Researcher: How does a binder grip a surface where a few hydrophobic side chains lie among many acidic ones? That is the problem at this site on an acyl carrier protein from Actinomycetes.

The target sequence is MADNAEILSGLSEIVEEVAGIDAGDVSAEKSFVDDLDIDSLSMVEIAVQAEDKFGVKIPDEQLAELKTVGDAVDYIAKNQ

The starting minibinder is SEAMKAEARKPLNARKRELYGEYRELVRGLKRAQAQGEGDDSPIVRRLQRQMAAVRRKIDVVSAQLAALN

Folding the sequences together gives this model.
């Protein structure tokens, strides 16, 4: 079971792999769309990898509500 | 009318959800193929990548149709 810091770190690595964004530029307050310019299909790829890494399910309707990286970290932490 | 636009959005939103589901399954398939040692030049990987590109194009069409209703 990962804590929030571990989740943020792992999610930052996934974002770097999928979107090419330096993991050091990924932080909880960043918006996936507005700050990181991540499109909806890249979000699907991130979600699939996050589900595998953290053992959670992120249905499409939940994914649409995760606006910031912090939102995703919080969701993952609550649904492990 | 706004009522006609709202009714037209329903099948487009449903179609978009279906396409995201298809894309998600293709991503999982690609990950499995890569875990089994298939490289970028593998026919299996190339087929999955073509299918992902095709789904992306369909999503772009549906998104444009939704935008035209705003």
């Amino acid at each position: 079971m990962a804590d929030n810091a571990e989740i943020l770190s792992g999610l930052s690595e996934i974002v770097e792999e999928v979107a090419g964004i330096d993991a050091g530029d990924v932080s909880a307050e960043k918006s996936f769309v507005d700050d990181l310019d991540i499109d909806s299909l890249s979000m699907v790829e991130i979600a699939v990898q996050a589900e595998d890494k953290f053992g959670v399910k992120i249905p499409d309707e939940q994914l649409a509500e995760l606006k910031t990286v912090g939102d995703a970290v919080d969701y993952i932490a609550k649904n492990q | 009318s706004e009522a006609m636009k709202a009714e037209a959005r329903k099948p487009l939103n449903a179609r978009k959800r279906e396409l995201y589901g298809e894309y998600r399954e293709l991503v999982r398939g690609l990950k499995r193929a890569q875990a089994q040692g298939e490289g970028d030049d593998s026919p299996i990987v190339r087929r999955l990548q073509r299918q992902m590109a095709a789904v992306r194009r369909k999503i772009d069409v549906v998104s444009a149709q939704l935008a035209a209703l705003n």

Modeller: It has to cover the hydrophobic patch without stranding carboxylates away from water or a polar partner. The structures and binding effects discussed here are all computed, and however plausible, none is measured.

Researcher: With the starting design as the current lead, what does Arg28→Glu do in the binder's first helix?

Modeller: The modelled interaction gets weaker. Arg28 rests against target Val48 and forms a salt bridge with target Glu51, whereas the variant has no reliable placement. Putting a negative charge beside that carboxylate is the likely cause.

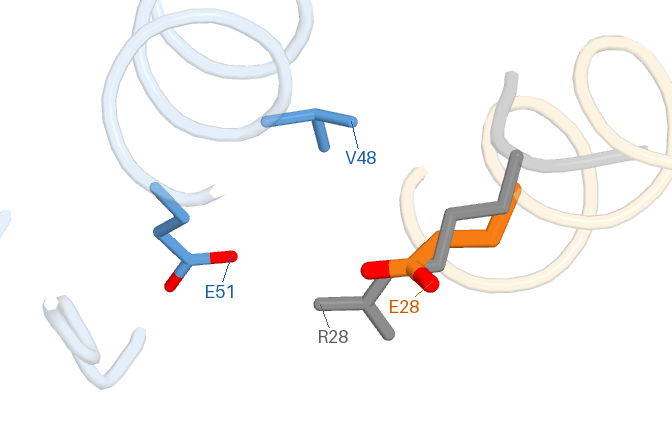
Arg28→Glu near target Val48 and Glu51, with the old side chain gray, the new one orange and target residues blue. The close-ups each come from a single predicted structure, whose polar contacts are dashed; the text follows the consensus of the predictions, so the two can differ.

Researcher: What about Tyr20→Gln with Arg24→Leu, on the same helix?

Modeller: That pair weakens the modelled interaction. Tyr20 hydrogen-bonds to target Ser40 and touches Leu41. Arg24 lies on target Val44, pairs with Glu51 and Asp60, and hydrogen-bonds to the backbone of Ile58. The variant's position is uncertain, and the two mutations' effects cannot be separated.

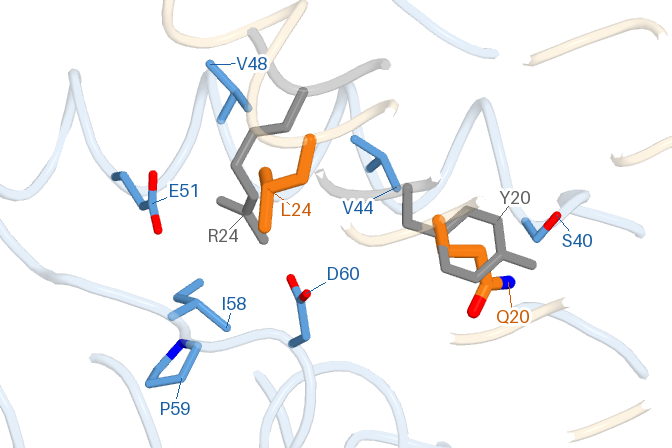
Tyr20→Gln and Arg24→Leu, with target Ser40, Val44, Glu51, Ile58 and Asp60.

Researcher: And Arg24→Gln together with Arg56→Asn, in the second helix?

Modeller: Predicted binding is weaker. Arg56 normally pairs with target Asp39 and touches Leu41, so this variant removes positive partners from two acidic spots. No dependable arrangement emerges to show which matters more.

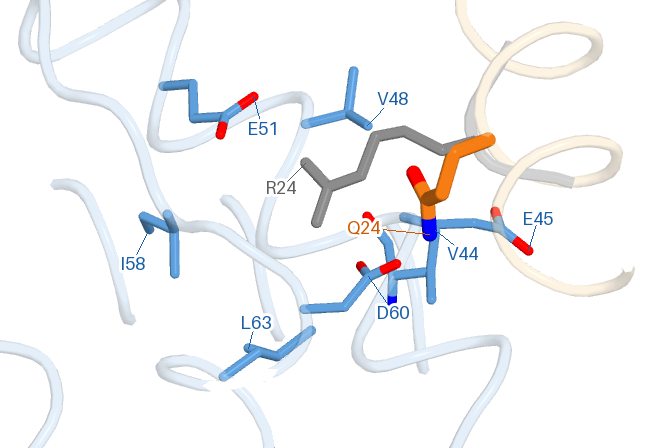
Arg24→Gln, with the variant laid onto the earlier design's pose, near target Val44, Glu51, Ile58 and Asp60.

Researcher: How does Ile59→Val fare in the second helix?

Modeller: The modelled interaction becomes much stronger, making this the current lead. Both side chains touch target Leu41, while elsewhere binder Arg28 gains a salt bridge to target Asp52. Losing one carbon may let the helices settle differently against the target.

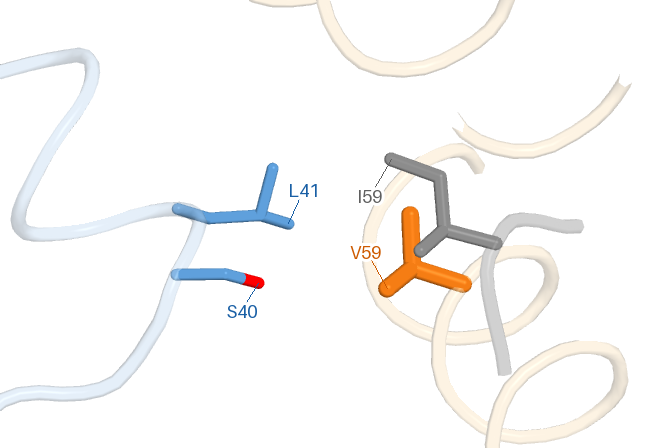
Ile59→Val beside target Ser40 and Leu41.

Researcher: What does Arg56→Asn do alone on that background?

Modeller: It gives a weaker modelled interaction. Asparagine still touches target Leu41 but loses the salt bridge to Asp39. A new hydrogen bond from binder Lys31 to target Gln49 apparently does not make up for the change.

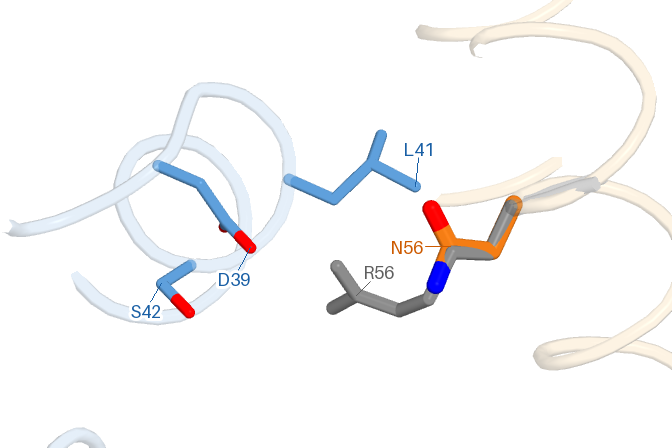
Arg56→Asn with target Asp39, Leu41 and Ser42.

Researcher: Back in the first helix, what about Val27→His?

Modeller: Predicted binding weakens sharply. Valine sits against target Glu45 and Val48, and with histidine the binder cannot be placed with confidence. The polar imidazole may be a poor match for that packing surface.

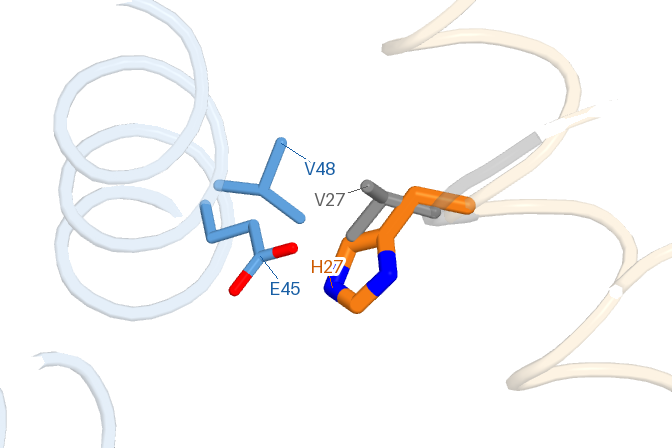
Val27→His beside target Glu45 and Val48.

Researcher: And Val59→Asn in the second helix?

Modeller: The modelled interaction is essentially unchanged, and the current lead keeps valine. Asparagine touches target Leu41 as valine does, suggesting that compactness matters more here than hydrophobicity.

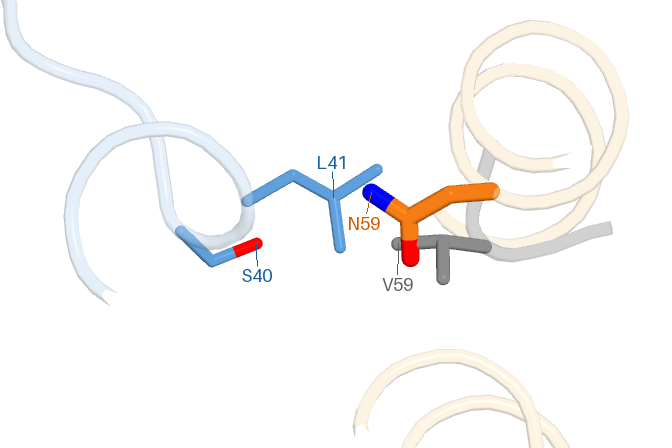
Val59→Asn near target Ser40 and Leu41.

Researcher: What happens with Val27→Tyr?

Modeller: A much stronger modelled interaction makes this the current lead. Tyrosine keeps the packing against target Glu45 and Val48 and adds a hydrogen bond to Gln49. Its ring plausibly covers the nonpolar surface while carrying a hydroxyl out to a polar partner, which valine cannot do.

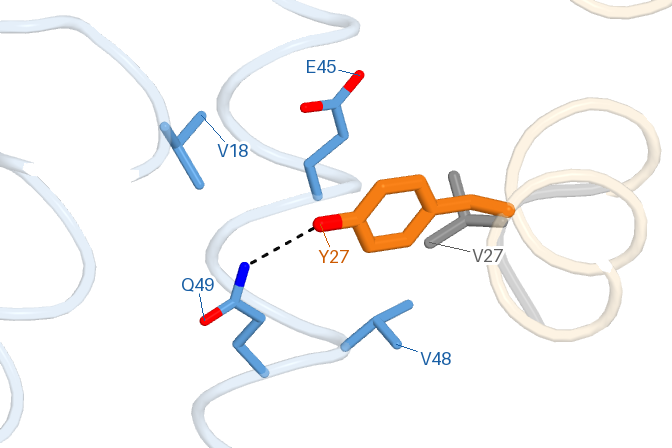
Val27→Tyr with target Glu45, Val48 and Gln49.

Researcher: How does Tyr27→Arg compare?

Modeller: It leaves the modelled interaction far weaker. The ring and hydroxyl that meet target Glu45, Val48 and Gln49 are gone, and no trustworthy placement results. Even on an acidic target, positive charge seems unable to replace a well-fitted shape.

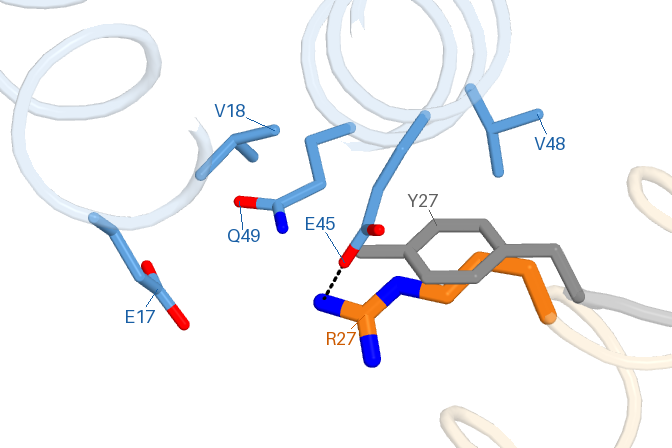
Tyr27→Arg near target Glu17, Glu45, Val48 and Gln49.

Researcher: What about Arg28→Gln and Arg56→Val, one in each helix?

Modeller: Together they greatly weaken predicted binding. Gln28 still touches target Val48, and Val56 touches target Leu41, but the salt bridges to Glu51, Asp52 and Asp39 disappear. Binder Tyr20 also loses contact with target Val44. Lost charge pairing is a likely cause, though neither mutation can be singled out.

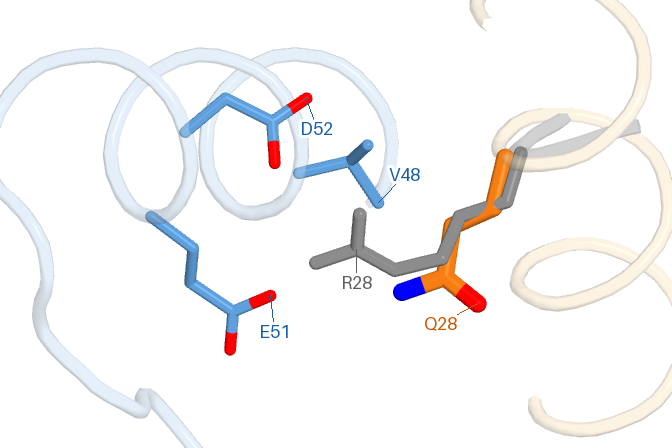
Arg28→Gln with target Val48, Glu51 and Asp52.

Researcher: And Lys31→Glu, further along the first helix?

Modeller: The modelled interaction gets much weaker. Lysine only grazes target Gln49, but glutamate puts a negative charge close to target Asp52. The implied repulsion shows how a position with little direct contact can still matter.

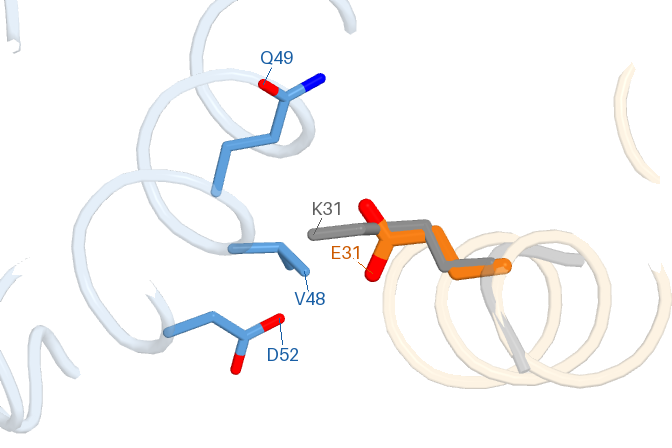
Lys31→Glu near target Val48, Gln49 and Asp52.

Researcher: What comes of Tyr23→Ile in the first helix, combined with Arg56→Leu?

Modeller: Predicted binding is far weaker. Tyr23 spans target Leu41, Val44 and Glu45 and hydrogen-bonds to Glu45, while isoleucine reaches only Val44. Leu56 touches target Ser40 and Leu41 but cannot pair with Asp39.

The effects spread, too. Binder Tyr27 loses its hydrogen bond to target Gln49, and binder Arg28 its bridge to target Asp52. Binder Tyr20 trades target Leu41 for Ala64, and binder Arg17 meets target Glu61. This suggests a shifted interface, to which either mutation could contribute.

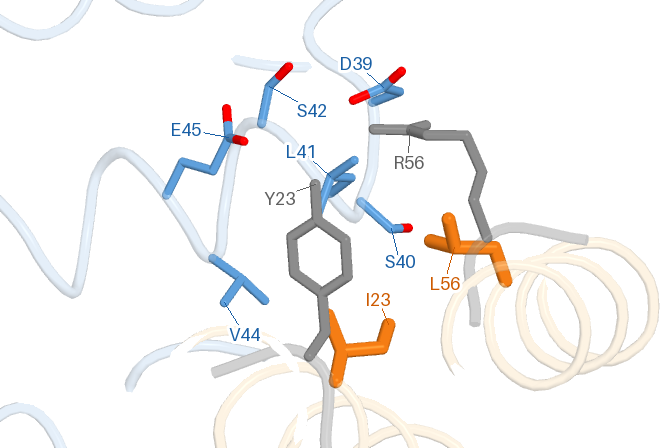
Tyr23→Ile and Arg56→Leu, with target Asp39, Ser40, Leu41, Val44 and Glu45.

Researcher: How about Arg17→Leu with Tyr20→Met, both in the first helix?

Modeller: The modelled interaction strengthens, and both mutations enter the current lead. Arg17 hardly reaches target Asp60, whereas leucine lies against Asp60 and Glu61. Met20 gives up tyrosine's contacts with target Ser40 and Leu41, keeps Val44 and adds Asp60. Binder Lys16 now hydrogen-bonds to target Ser40, and the backbone of binder Gly21 to target Asp60. The pair may seat this stretch of helix more closely, but the credit cannot be divided.

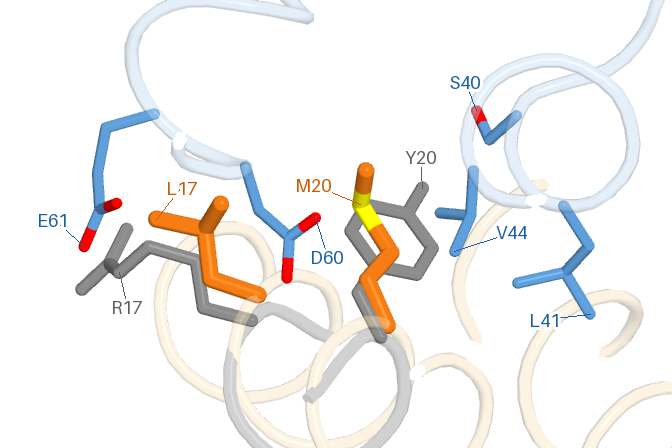
Arg17→Leu and Tyr20→Met, with target Ser40, Leu41, Val44, Asp60 and Glu61.

Researcher: What does Arg24→Ile do from there?

Modeller: It makes the modelled interaction much weaker. Isoleucine retains contact with target Val44 but loses the bridges to Glu51 and Asp60 and the hydrogen bond to the Ile58 backbone. Binder Leu17 also comes away from target Asp60 and Glu61, and binder Met20 from Asp60, so the arginine appears to anchor its neighbours.

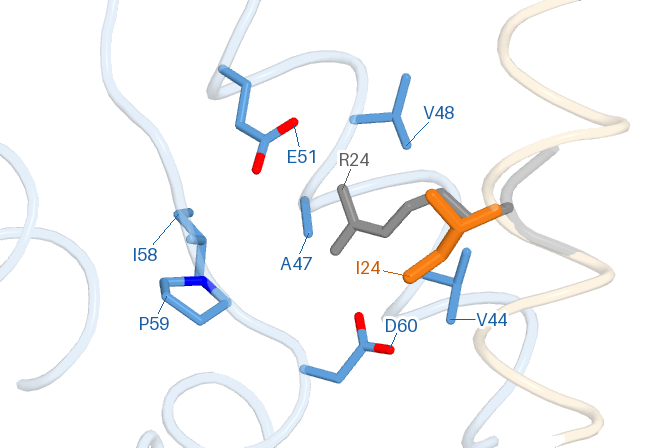
Arg24→Ile among target Val44, Glu51, Ile58 and Asp60.

Researcher: And Tyr23→Met next door?

Modeller: Weaker binding is predicted. Methionine still covers target Leu41 and Val44, but neither touches Glu45 nor hydrogen-bonds to it. Hydrophobic coverage seems to be only part of tyrosine's contribution.

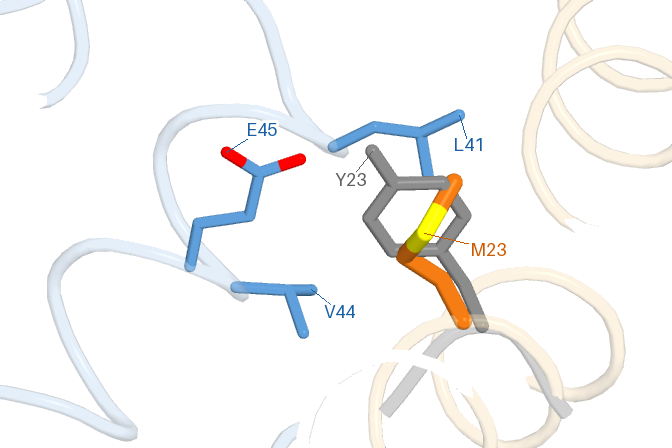
Tyr23→Met with target Leu41, Val44 and Glu45.

Researcher: What about Arg56→His in the second helix?

Modeller: The modelled interaction holds about level, and the current lead retains arginine. Histidine keeps contact with target Leu41 without the bridge to Asp39, so that bridge looks dispensable here. Asparagine has the same contact yet fares worse in an earlier background, a difference these contacts do not explain.

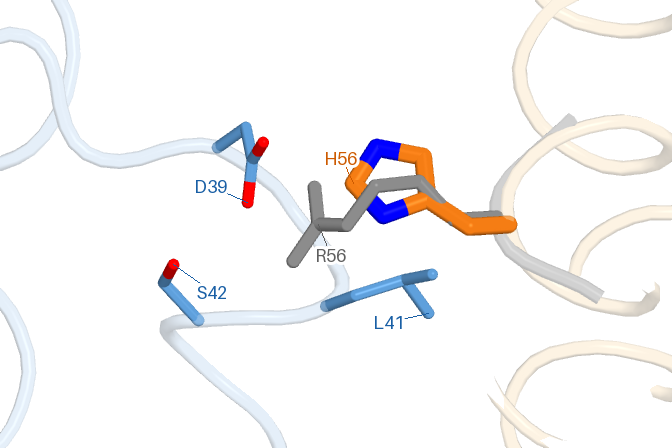
Arg56→His near target Asp39, Leu41 and Ser42.

Researcher: How does Val59→Ile behave in this background?

Modeller: Restoring isoleucine weakens the modelled interaction. Both residues touch target Leu41, so the contacts offer no explanation, but the result agrees with a preference for a shorter side chain.

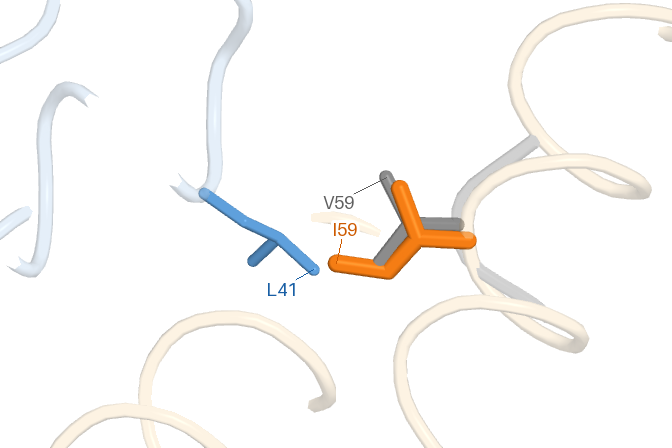
Val59→Ile beside target Leu41.

Researcher: And Tyr23→Arg in the first helix?

Modeller: The modelled interaction comes out weaker. Arginine touches target Leu41 and forms a salt bridge with Glu45, and binder Lys31 gains one with target Asp52. However, tyrosine's packing against target Val44 and Glu45 is lost, as is the hydrogen bond from binder Lys16 to target Ser40. The added charge pairs apparently fail to repay those losses.

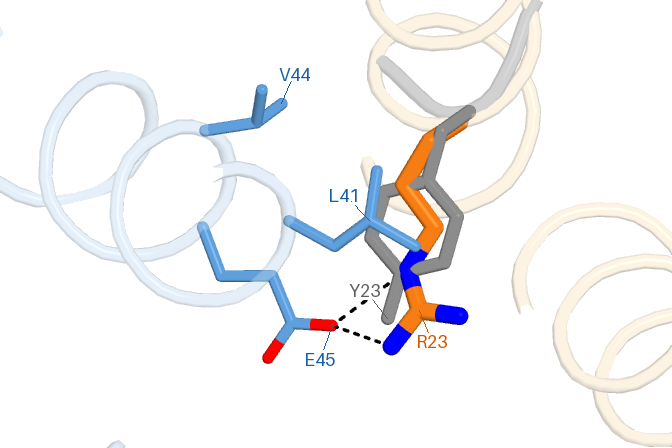
Tyr23→Arg with target Leu41, Val44 and Glu45.

Researcher: Which design ranks highest overall?

Modeller: The one carrying Arg17→Leu, Tyr20→Met, Val27→Tyr and Ile59→Val. Its modelled interaction is much stronger than the starting design's, and its interface is predicted with confidence.

Its sequence is SEAMKAEARKPLNARKLELMGEYRELYRGLKRAQAQGEGDDSPIVRRLQRQMAAVRRKVDVVSAQLAALN

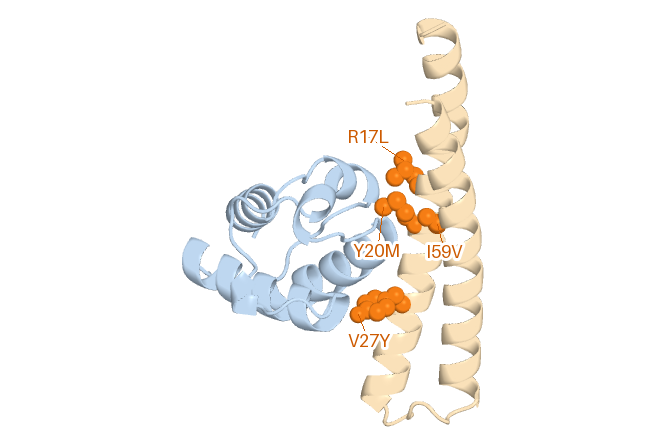
The whole final complex, with the target pale blue, the binder pale orange and side chains that differ from the start as orange spheres.

Researcher: So what does this target want from a binder?

Modeller: The predictions favor a first helix that covers target Leu41, Val44 and Val48 while supplying partners to the polar groups around them. Tyrosines at binder positions 23 and 27 do both, packing and hydrogen-bonding to target Glu45 and Gln49 respectively. Arginines at 24 and 28 lie across the target's valines and, between them, pair with its Glu51, Asp52 and Asp60. Binder Leu17 and Met20 are favored as a pair near target Asp60.

On the second helix, facing target Leu41, position 59 suits a compact residue such as valine or asparagine. Position 56 accepts arginine or histidine, while asparagine does less well.

The predictions argue against glutamate at binder positions 28 and 31, removing Arg24, histidine at 27, methionine at 23 and isoleucine at 59. They also disfavor arginine in place of Tyr23 or Tyr27: on this acidic surface, positive charge appears to help where the packing is preserved too.